# Mutating a nanobody against an addiction module antidote protein

The target is the addiction module antidote protein of Candidatus Erwinia dacicola: MTNKFNNQQEIVEYLNLQAESGYHRVLIAAIRTVVRDKGVDPVAREACMTIDEVGSTLSGKTEPSFSAILKITKALRLKLHFTIA

The starting nanobody, numbered sequentially along its chain: QVQLQESGGGLVQAGGSLRLSCAASGRTAFIFGVGWFRQAPGKEREFVATIFLQLGETYYTDSVKGRFTISRDNAKNTVYLQMNSLKPDDTAVYYCAAGLKYSEYHPRPGSYDYWGQGTQVTVSS

Predicted structure:
């Protein structure tokens, strides 16, 4: 399946849906999917990270820093928002 | 919405092979997991295999491990179930199902949001 998003609203919907499990591996995989759709190179440049740093952060093989995740979400033009469960 | 269409079923002799296809259309970007289930006459629908597309993780019921392989072709929006070393006990209608989010309860049919119509697999002695 190819994950192509038509607009920013779809990206927000997708990420929020995958965040519902509370399982960090799922959310990291969802962010990776969005980054691949947007292009790793422009996202890395906007995040002030190397392509390798973005890749390792989102690989699922390491425990990424929360700071790195926030840099990537900001580069995707997203803000964290909490709601009552 | 998501639509799923199974194909590739048929009649095969024991020991043979079949490959089932589950073609997805519609809002496919949101599909996170695809499962295969089967139902023989008079039995409950049973879990066969699941793939979590973004994680690359696969899961199988014990009776098919080593014989069945779930895989995908992203360019074709299609998930496959390769069934080898088929046995008469594998005879059933096979359904594909798609879920929009991860679930650790993925062997349960209720964890899936969309279902295909089913394809018959018959394995003769």
């Amino acid at each position: 399946m190819t994950n192509k998003f038509n607009n920013q609203q779809e990206i927000v919907e997708y990420l929020n849906l995958q965040a519902e499990s509370g399982y960090h591996r799922v959310l990291i995989a969802a962010i990776r999917t969005v980054v691949r759709d947007k292009g790793v190179d422009p996202v890395a440049r906007e995040a002030c990270m190397t392509i390798d740093e973005v890749g390792s952060t989102l690989s699922g093989k390491t425990e990424p820093s929360f700071s790195a995740i926030l840099k990537i979400t900001k580069a995707l033009r997203l803000k964290l928002h909490f709601t009552i469960a | 919405q998501v639509q799923l269409q199974e194909s590739g079923g048929g009649l095969v002799q024991a020991g043979g092979s079949l490959r089932l296809s589950c073609a997805a259309s519609g809002r496919t970007a949101f599909i996170f997991g695809v499962g295969w289930f089967r139902q023989a006459p008079g039995k409950e629908r049973e879990f066969v295999a699941t793939i979590f597309l973004q994680l690359g993780e696969t899961y199988y019921t014990d009776s098919v491990k080593g014989r069945f392989t779930i895989s995908r072709d992203n360019a074709k929006n299609t998930v496959y179930l390769q069934m080898n070393s088929l046995k008469p006990d594998d005879t059933a209608v096979y359904y594909c199902a798609a879920g929009l989010k991860y679930s650790e309860y993925h062997p349960r049919p209720g964890s899936y949001d969309y279902w295909g119509q089913g394809t018959q697999v018959t394995v003769s002695s």

All structures here are computed models of target and binder together, and the binding outcomes are predictions drawn from them, not measurements.

## Arginine 27 to isoleucine, phenylalanine 30 to glycine

How does this CDR1 mutant compare with the reference, the best design so far?

Prediction: The pair is strongly deleterious. In the starting design, Arg27 forms a salt bridge with target Glu13, and Phe30 lies against target Phe5, Glu10, Glu13 and Tyr14. The mutant gives up both charge and ring and cannot be placed reliably. Either loss could be responsible.

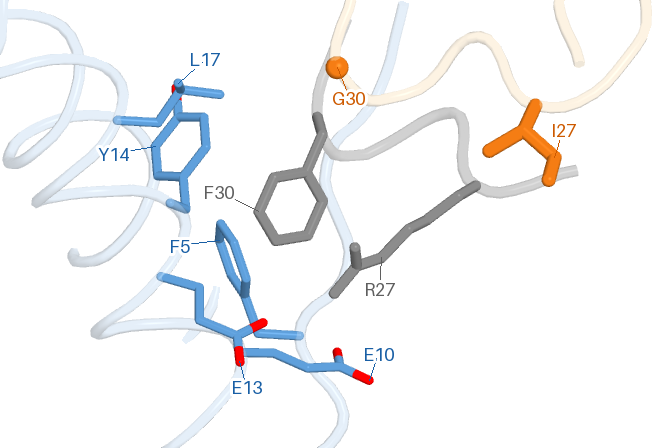
Positions 27 and 30 near target Phe5, Glu10, Glu13 and Tyr14, with old side chains gray, new ones orange and target residues blue. In every panel, a dashed line is a polar contact in that particular model; the text follows the consensus of the predictions, so the two can differ.

## Phenylalanine 30 to alanine, leucine 55 to valine, tyrosine 102 to valine

What happens when one side chain shrinks in each CDR?

Prediction: The effect is strongly deleterious, leaving no dependable binding pose. Besides Phe30, the binder loses Leu55, which touches target Val26, and Tyr102, which covers target Tyr23 and Val26. The shorter replacements probably bury too little surface.

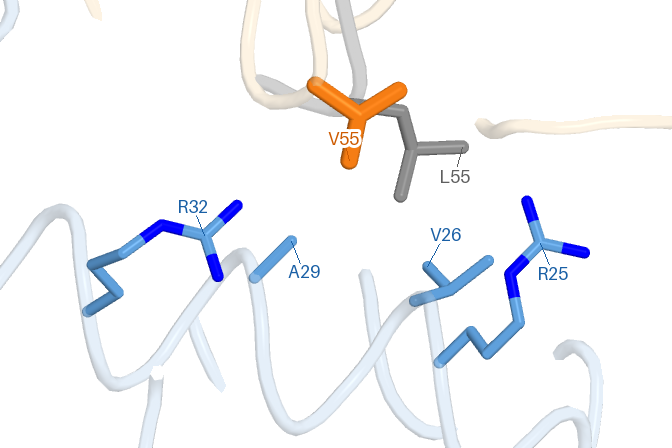
Leucine 55 to valine, overlaid on the earlier pose, near target Arg25, Val26, Ala29 and Arg32.

## Phenylalanine 30 to tryptophan

How does a larger ring fare in CDR1?

Prediction: It is deleterious. Trp30 reaches target Leu17 but leaves target Phe5. Hydrogen bonds also disappear from binder Ala29, Gln54 and Asn74 to target Asn3, Tyr14 and Thr2, respectively. The extra bulk seems to disturb the surrounding fit.

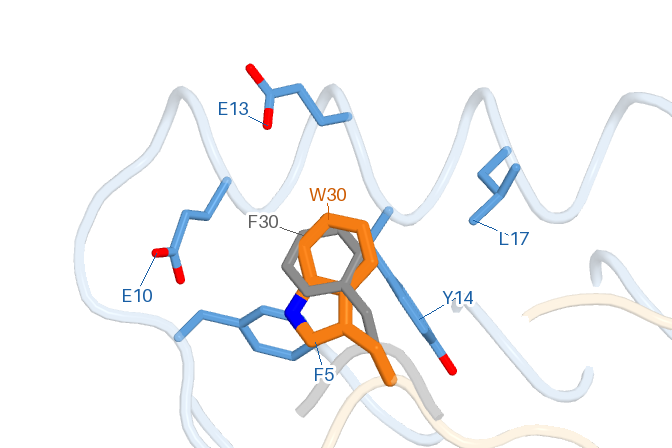
Phenylalanine 30 to tryptophan among target Phe5, Glu10, Glu13, Tyr14 and Leu17.

## Lysine 101 to arginine

Does the choice of positive side chain matter at this CDR3 position?

Prediction: The exchange is neutral, and the reference keeps lysine. Arg101 preserves the salt bridge to target Glu20, though not the lysine's contact with target Leu17. Either basic residue can apparently serve the glutamate.

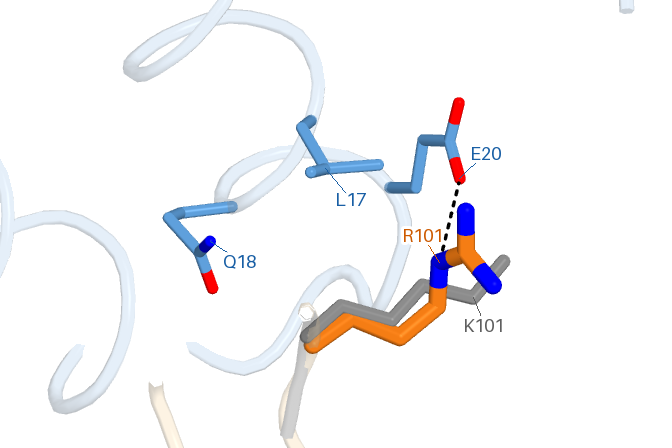
Lysine 101 to arginine near target Leu17, Gln18 and Glu20.

## Tyrosine 102 to methionine

What does a flexible chain do in place of this CDR3 ring?

Prediction: Methionine is deleterious, and the mutant's placement is uncertain. Tyr102 offers a broad, rigid face to target Tyr23 and Val26, which methionine, though hydrophobic, probably cannot reproduce.

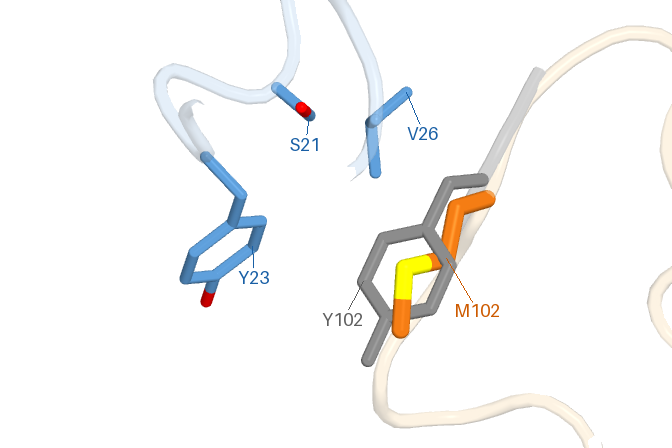
Tyrosine 102 to methionine beside target Ser21, Tyr23 and Val26.

## Glutamine 54 to alanine

What follows from trimming this polar CDR2 residue to a methyl group?

Prediction: The mutation is beneficial, and this mutant becomes the reference. The glutamine's hydrogen bond to target Tyr14 goes, but Ala54 nestles against target Ala29 and retains the backbone bond to target Arg32. A snug nonpolar contact may be worth more here than a hydrogen bond that requires shedding water and immobilizing a long side chain.

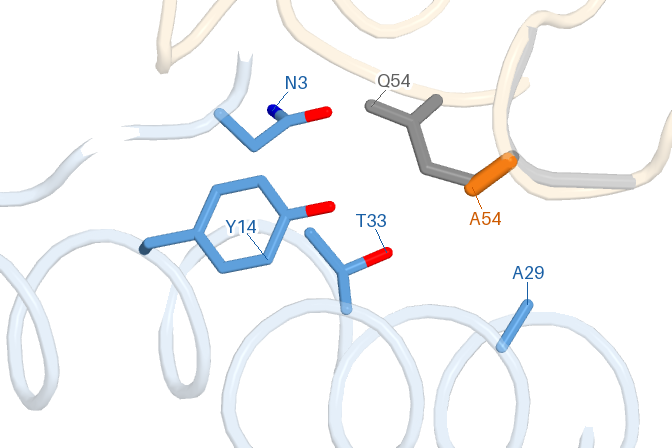
Glutamine 54 to alanine near target Asn3, Tyr14, Ala29 and Thr33.

## Phenylalanine 32 to aspartate, leucine 55 to arginine

How do charges fare at these CDR1 and CDR2 positions?

Prediction: Together they are strongly deleterious, and no convincing complex emerges. In the reference, Phe32 rests on target Gln18 and Val26, and Leu55 on target Arg25, Val26 and Ala29. Burying charges around that valine is probably costly, and Arg55 might also repel target Arg25.

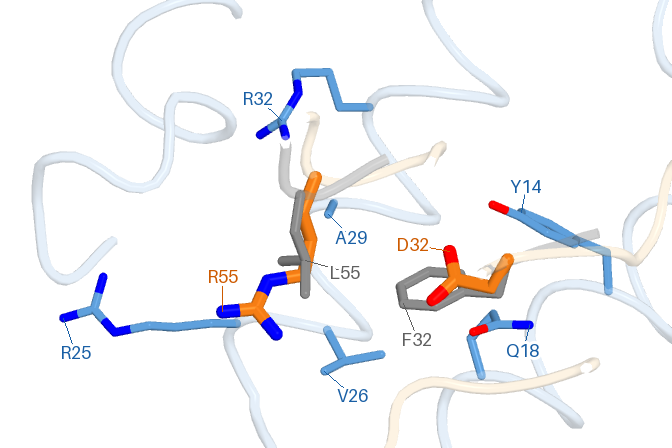
The mutations at 32 and 55 near target Gln18, Arg25, Val26, Ala29 and Arg32.

## Alanine 54 to tyrosine, glutamate 104 to leucine

What comes of adding a ring in CDR2 while removing an acid in CDR3?

Prediction: A strongly deleterious effect results, with the pose left unresolved. Tyrosine may be too large for the space Ala54 occupies against target Ala29, while leucine cannot replace the hydrogen bond from Glu104 to target Tyr23. The two effects cannot be separated.

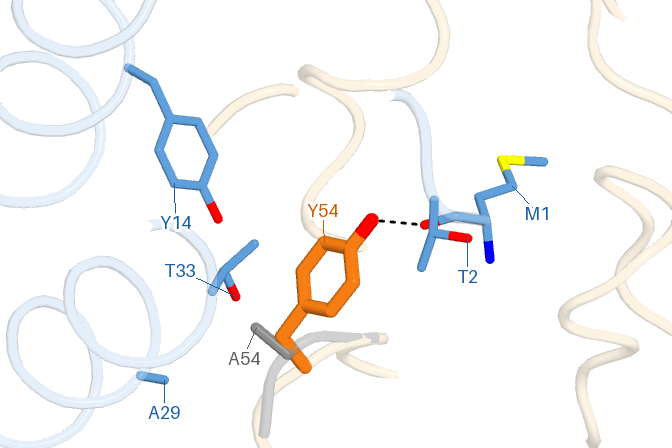
Alanine 54 to tyrosine near target Met1, Tyr14, Ala29 and Thr33.

## Glutamate 104 to aspartate, proline 107 to aspartate

What do two aspartates do in CDR3?

Prediction: They are beneficial, and both enter the reference. Asp104 keeps the hydrogen bond to target Tyr23 and now also packs against it, perhaps because the shorter acid sits more compactly. Position 107 has no lasting target contact before or after, but could contribute through loop shape.

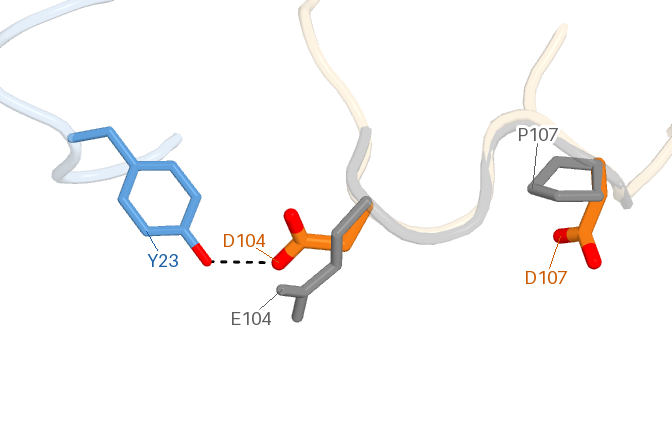
Aspartates introduced at 104 and 107, shown with target Tyr23.

## Alanine 29 to isoleucine, leucine 53 to tryptophan, aspartate 104 to valine

How does the binder respond to a hydrophobic replacement in each CDR?

Prediction: The combination is deleterious. Ile29 adds target Lys4 to the alanine's contacts with target Asn3 and Phe5, but loses the backbone bond to Asn3. Trp53 leaves target Met1, and Val104 leaves target Tyr23. Binder Arg27 switches from target Glu13 to Glu10, and Ala54 parts from target Ala29, suggesting a shifted fit.

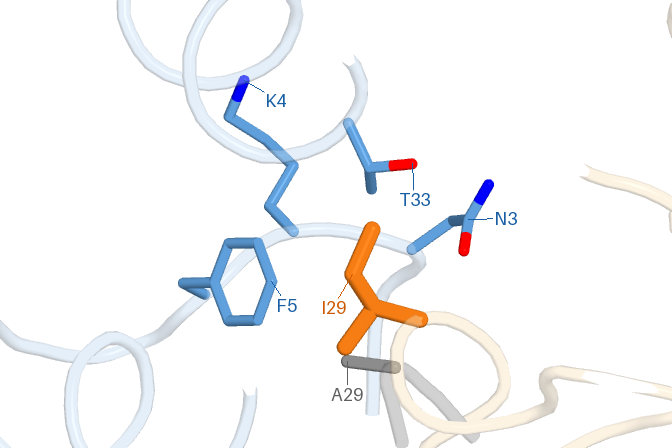
Alanine 29 to isoleucine beside target Asn3, Lys4, Phe5 and Thr33.

## Valine 34 to threonine, aspartate 104 to tyrosine

What is the effect of a hydroxyl in CDR1 combined with another ring in CDR3?

Prediction: This mutant is strongly deleterious. Val34 touches target Met1 and Asp104 bonds to target Tyr23, whereas neither replacement holds a contact. Binder Ile31 also loses target Met1, Ala54 loses target Ala29, and Tyr102 loses a hydrogen bond to target Arg25. Both ends of the interface appear to loosen.

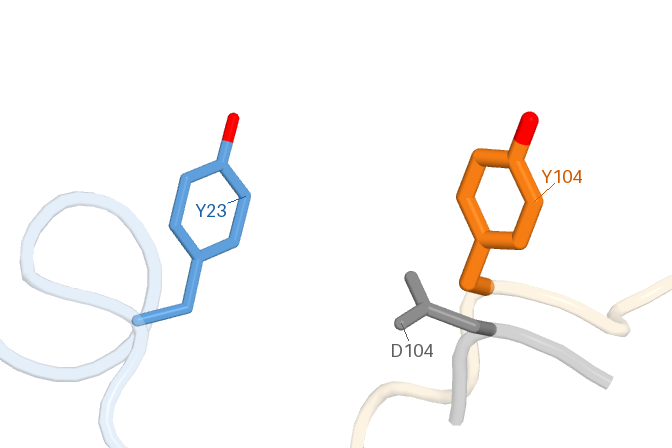
Aspartate 104 to tyrosine, shown with target Tyr23.

## Glycine 56 to aspartate, threonine 58 to isoleucine, glycine 99 to alanine

What happens with two mutations in CDR2 and one in CDR3, two of them replacing glycines?

Prediction: The set is beneficial, and all three are carried forward. None of these positions steadily touches the target, before or after. Framework Asn74, however, recovers packing and hydrogen bonds with target Met1 and Thr2. Replacing glycines may stiffen the loops, but the contacts reveal neither the cause nor which mutation matters.

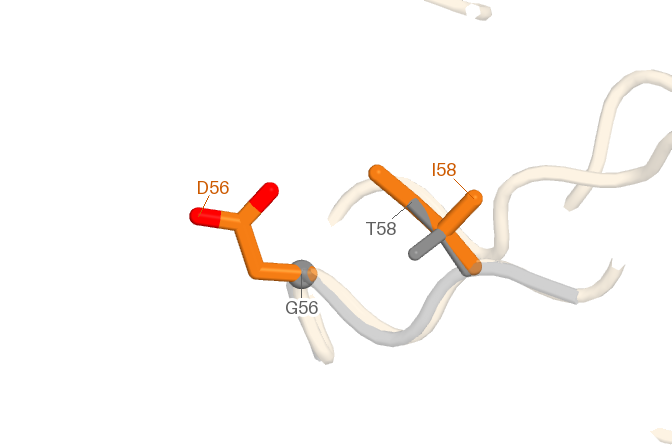
Glycine 56 to aspartate and threonine 58 to isoleucine, with no target residue close enough to draw.

## Alanine 29 to leucine

What does enlarging this CDR1 side chain do on its own?

Prediction: Leucine is strongly deleterious. Like isoleucine, it touches target Asn3, Lys4 and Phe5 while forfeiting the backbone bond to Asn3. Binder Asn74 also loses its backbone-to-backbone bond with target Thr2. A small residue probably lets the target's N-terminal segment approach closely enough for these bonds.

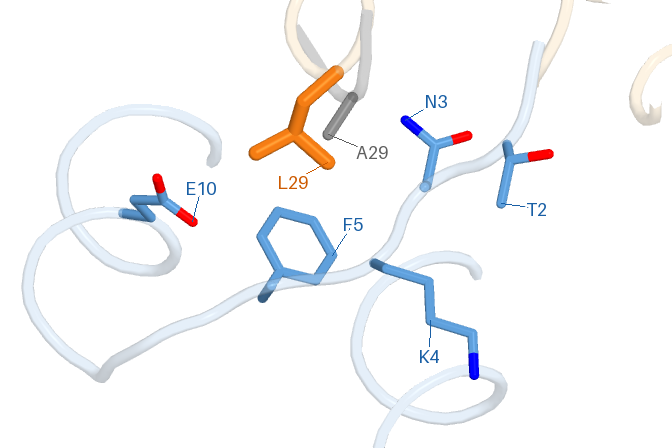
Alanine 29 to leucine near target Thr2, Asn3, Lys4, Phe5 and Glu10.

## Phenylalanine 32 to valine

How does a smaller hydrophobic residue fare at this CDR1 position?

Prediction: Valine proves deleterious. It still meets target Gln18 but falls short of target Val26. Spanning both residues seems to take the reach of the ring, so hydrophobicity alone is not enough.

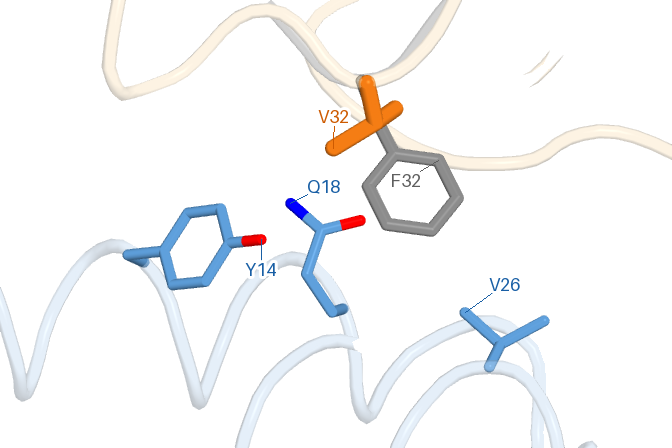
Phenylalanine 32 to valine near target Tyr14, Gln18 and Val26.

## Alanine 29 to threonine, glutamate 57 to aspartate, lysine 101 to glutamate

What results from a hydroxyl in CDR1, a shorter acid in CDR2 and a reversed charge in CDR3?

Prediction: The outcome is strongly deleterious. Thr29 keeps the alanine's contacts and adds a bond to the backbone of target Lys4, while Asp57 preserves the salt bridge to target Arg25. Glu101 still touches target Leu17 but loses the bridge to target Glu20, and binder Tyr102 loses its bond to Arg25. Repulsion from Glu20 is a plausible cause, though not an isolated one.

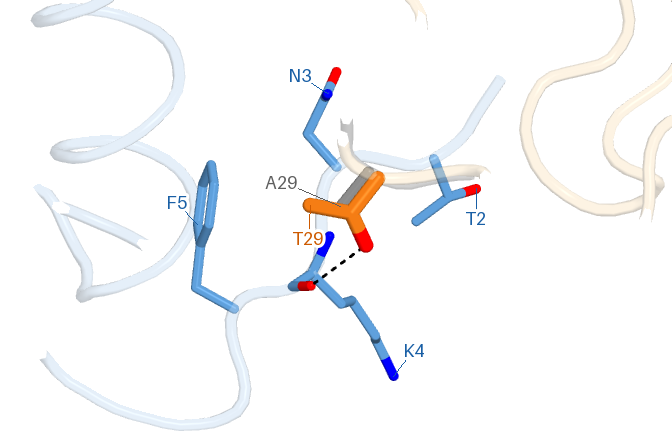
Alanine 29 to threonine beside target Thr2, Asn3, Lys4 and Phe5.

## Phenylalanine 30 to tryptophan, leucine 100 to threonine, tyrosine 102 to isoleucine

How does the larger CDR1 ring combine with two smaller CDR3 residues?

Prediction: The three are strongly deleterious and yield no trustworthy pose. Trp30 was already unfavorable alone, and isoleucine lacks the ring and hydroxyl that Tyr102 presents to target Tyr23, Val26 and Arg25. Leu100 bonds to target Gln18 through its backbone, so the part played by threonine is unclear.

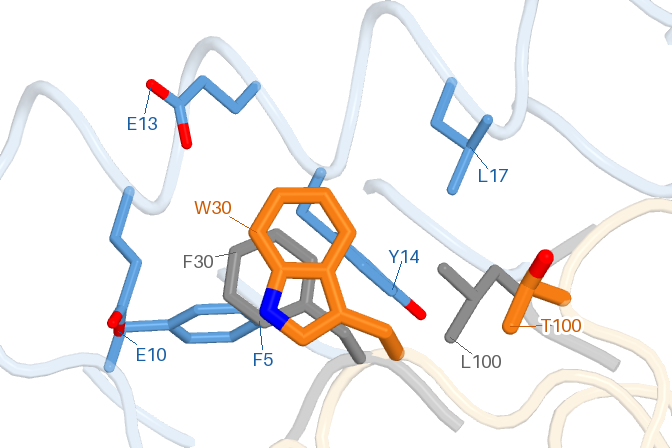
The mutations at 30 and 100, shown with target Phe5, Glu10, Glu13, Tyr14 and Leu17.

## Isoleucine 31 to leucine, lysine 101 to phenylalanine

What about an isomer in CDR1 and a ring replacing a CDR3 charge?

Prediction: This pairing is strongly deleterious, and the binder finds no settled position. Phenylalanine cannot form the lysine's salt bridge to target Glu20, which may explain the result. Leucine could also alter how position 31 fits against target Met1.

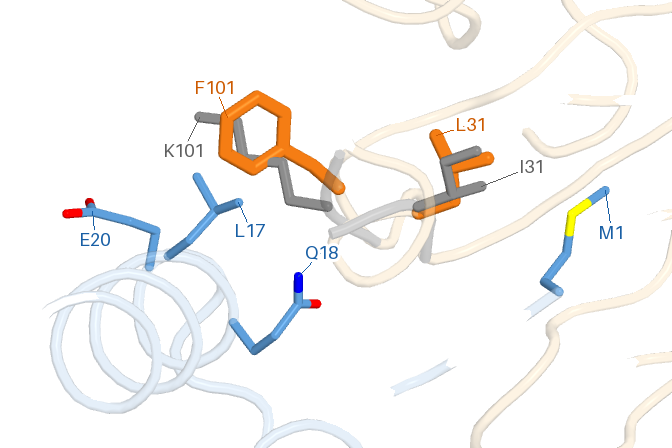
The mutations at 31 and 101 near target Met1, Leu17, Gln18 and Glu20.

## Phenylalanine 30 to tryptophan, tyrosine 59 to phenylalanine, leucine 100 to tyrosine

How does a new aromatic residue in each CDR fare?

Prediction: Collectively they are strongly deleterious. Trp30 gains a hydrogen bond to target Glu10 but again trades target Phe5 for Leu17. Phe59 loses the tyrosine's marginal contact with target Arg25, and Tyr100 keeps the backbone bond to target Gln18. These modest changes do not fully explain so large a decline.

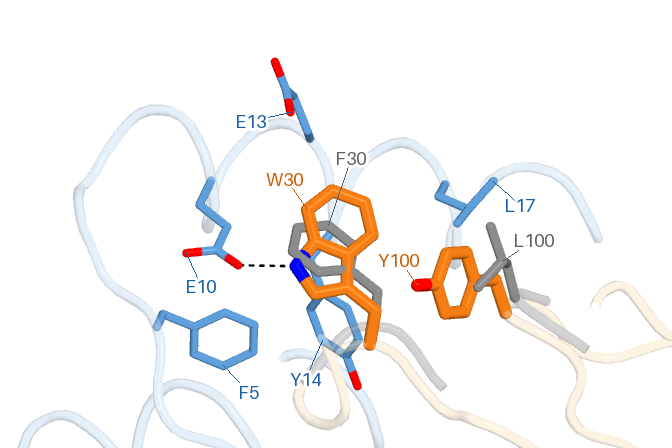
The mutations at 30 and 100, with target Phe5, Glu10, Glu13, Tyr14 and Leu17.

## Arginine 27 to valine, alanine 29 to leucine, isoleucine 31 to valine

What do three aliphatic replacements do to CDR1?

Prediction: They are strongly deleterious. Val27 loses the salt bridges to target Glu10 and Glu13. Leu29, unfavorable even alone, leaves target Asn3 and Phe5 and only grazes Thr2. Val31 retains target Met1, but binder Ala24 loses it and Phe30 shifts from target Glu13 toward Lys4, suggesting that the binder sits differently.

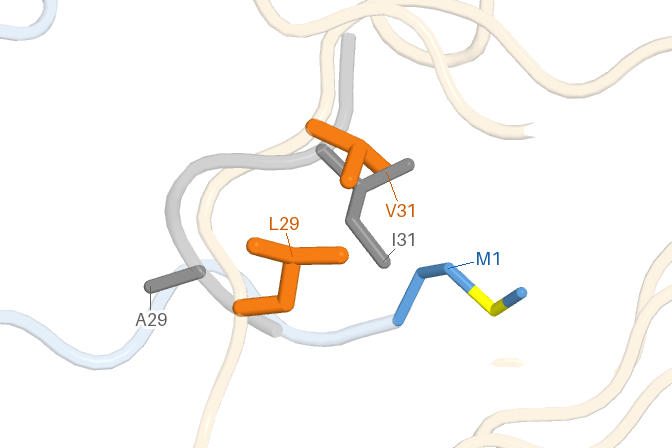
The mutations at 29 and 31 near target Met1, with the old binder overlaid on the new pose.

## What the target wants from a binder

The best design combines Ala54, Asp56, Ile58, Ala99, Asp104 and Asp107. It is predicted to bind far better than the starting nanobody, with a confidently modeled interface.

Its sequence is: QVQLQESGGGLVQAGGSLRLSCAASGRTAFIFGVGWFRQAPGKEREFVATIFLALDEIYYTDSVKGRFTISRDNAKNTVYLQMNSLKPDDTAVYYCAAALKYSDYHDRPGSYDYWGQGTQVTVSS

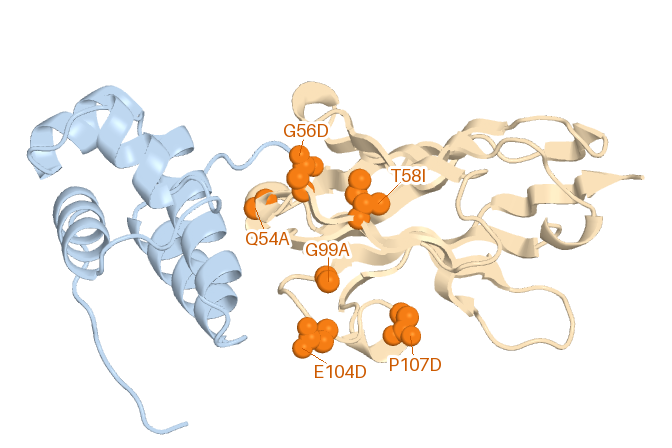
The final complex, with the target pale blue, the binder pale orange and side chains that differ from the start as orange spheres.

Along the target's helices and an adjoining loop, the predictions favor well-fitted rings: binder Phe30 against target Phe5 and Tyr14, Phe32 across target Gln18 and Val26, and Tyr102 on target Tyr23 and Val26. Binder Leu55 adds nonpolar packing on target Val26, though it was never changed alone.

They favor alanine at binder positions 29 and 54, where close approach seems to matter. The target's N-terminal Met1 and Thr2 are held by framework Asn74 and Asn77, with binder Ala24, Ile31 and Leu53 also around the methionine.

The favored design matches polar partners too: binder Arg27 with target Glu10 and Glu13, Glu57 with target Arg25, lysine (or arginine) at 101 with target Glu20, and Asp104 with target Tyr23. Support for several of these comes only from combined mutations, as it does for the replacements at 56, 58, 99 and 107.

The predictions argue against bulk at binder position 29, tryptophan at 30, and loss of the rings at 32 or 102. Less directly, they disfavor shrinking 30, placing charges around target Val26, and removing the positive charge at 27 or 101.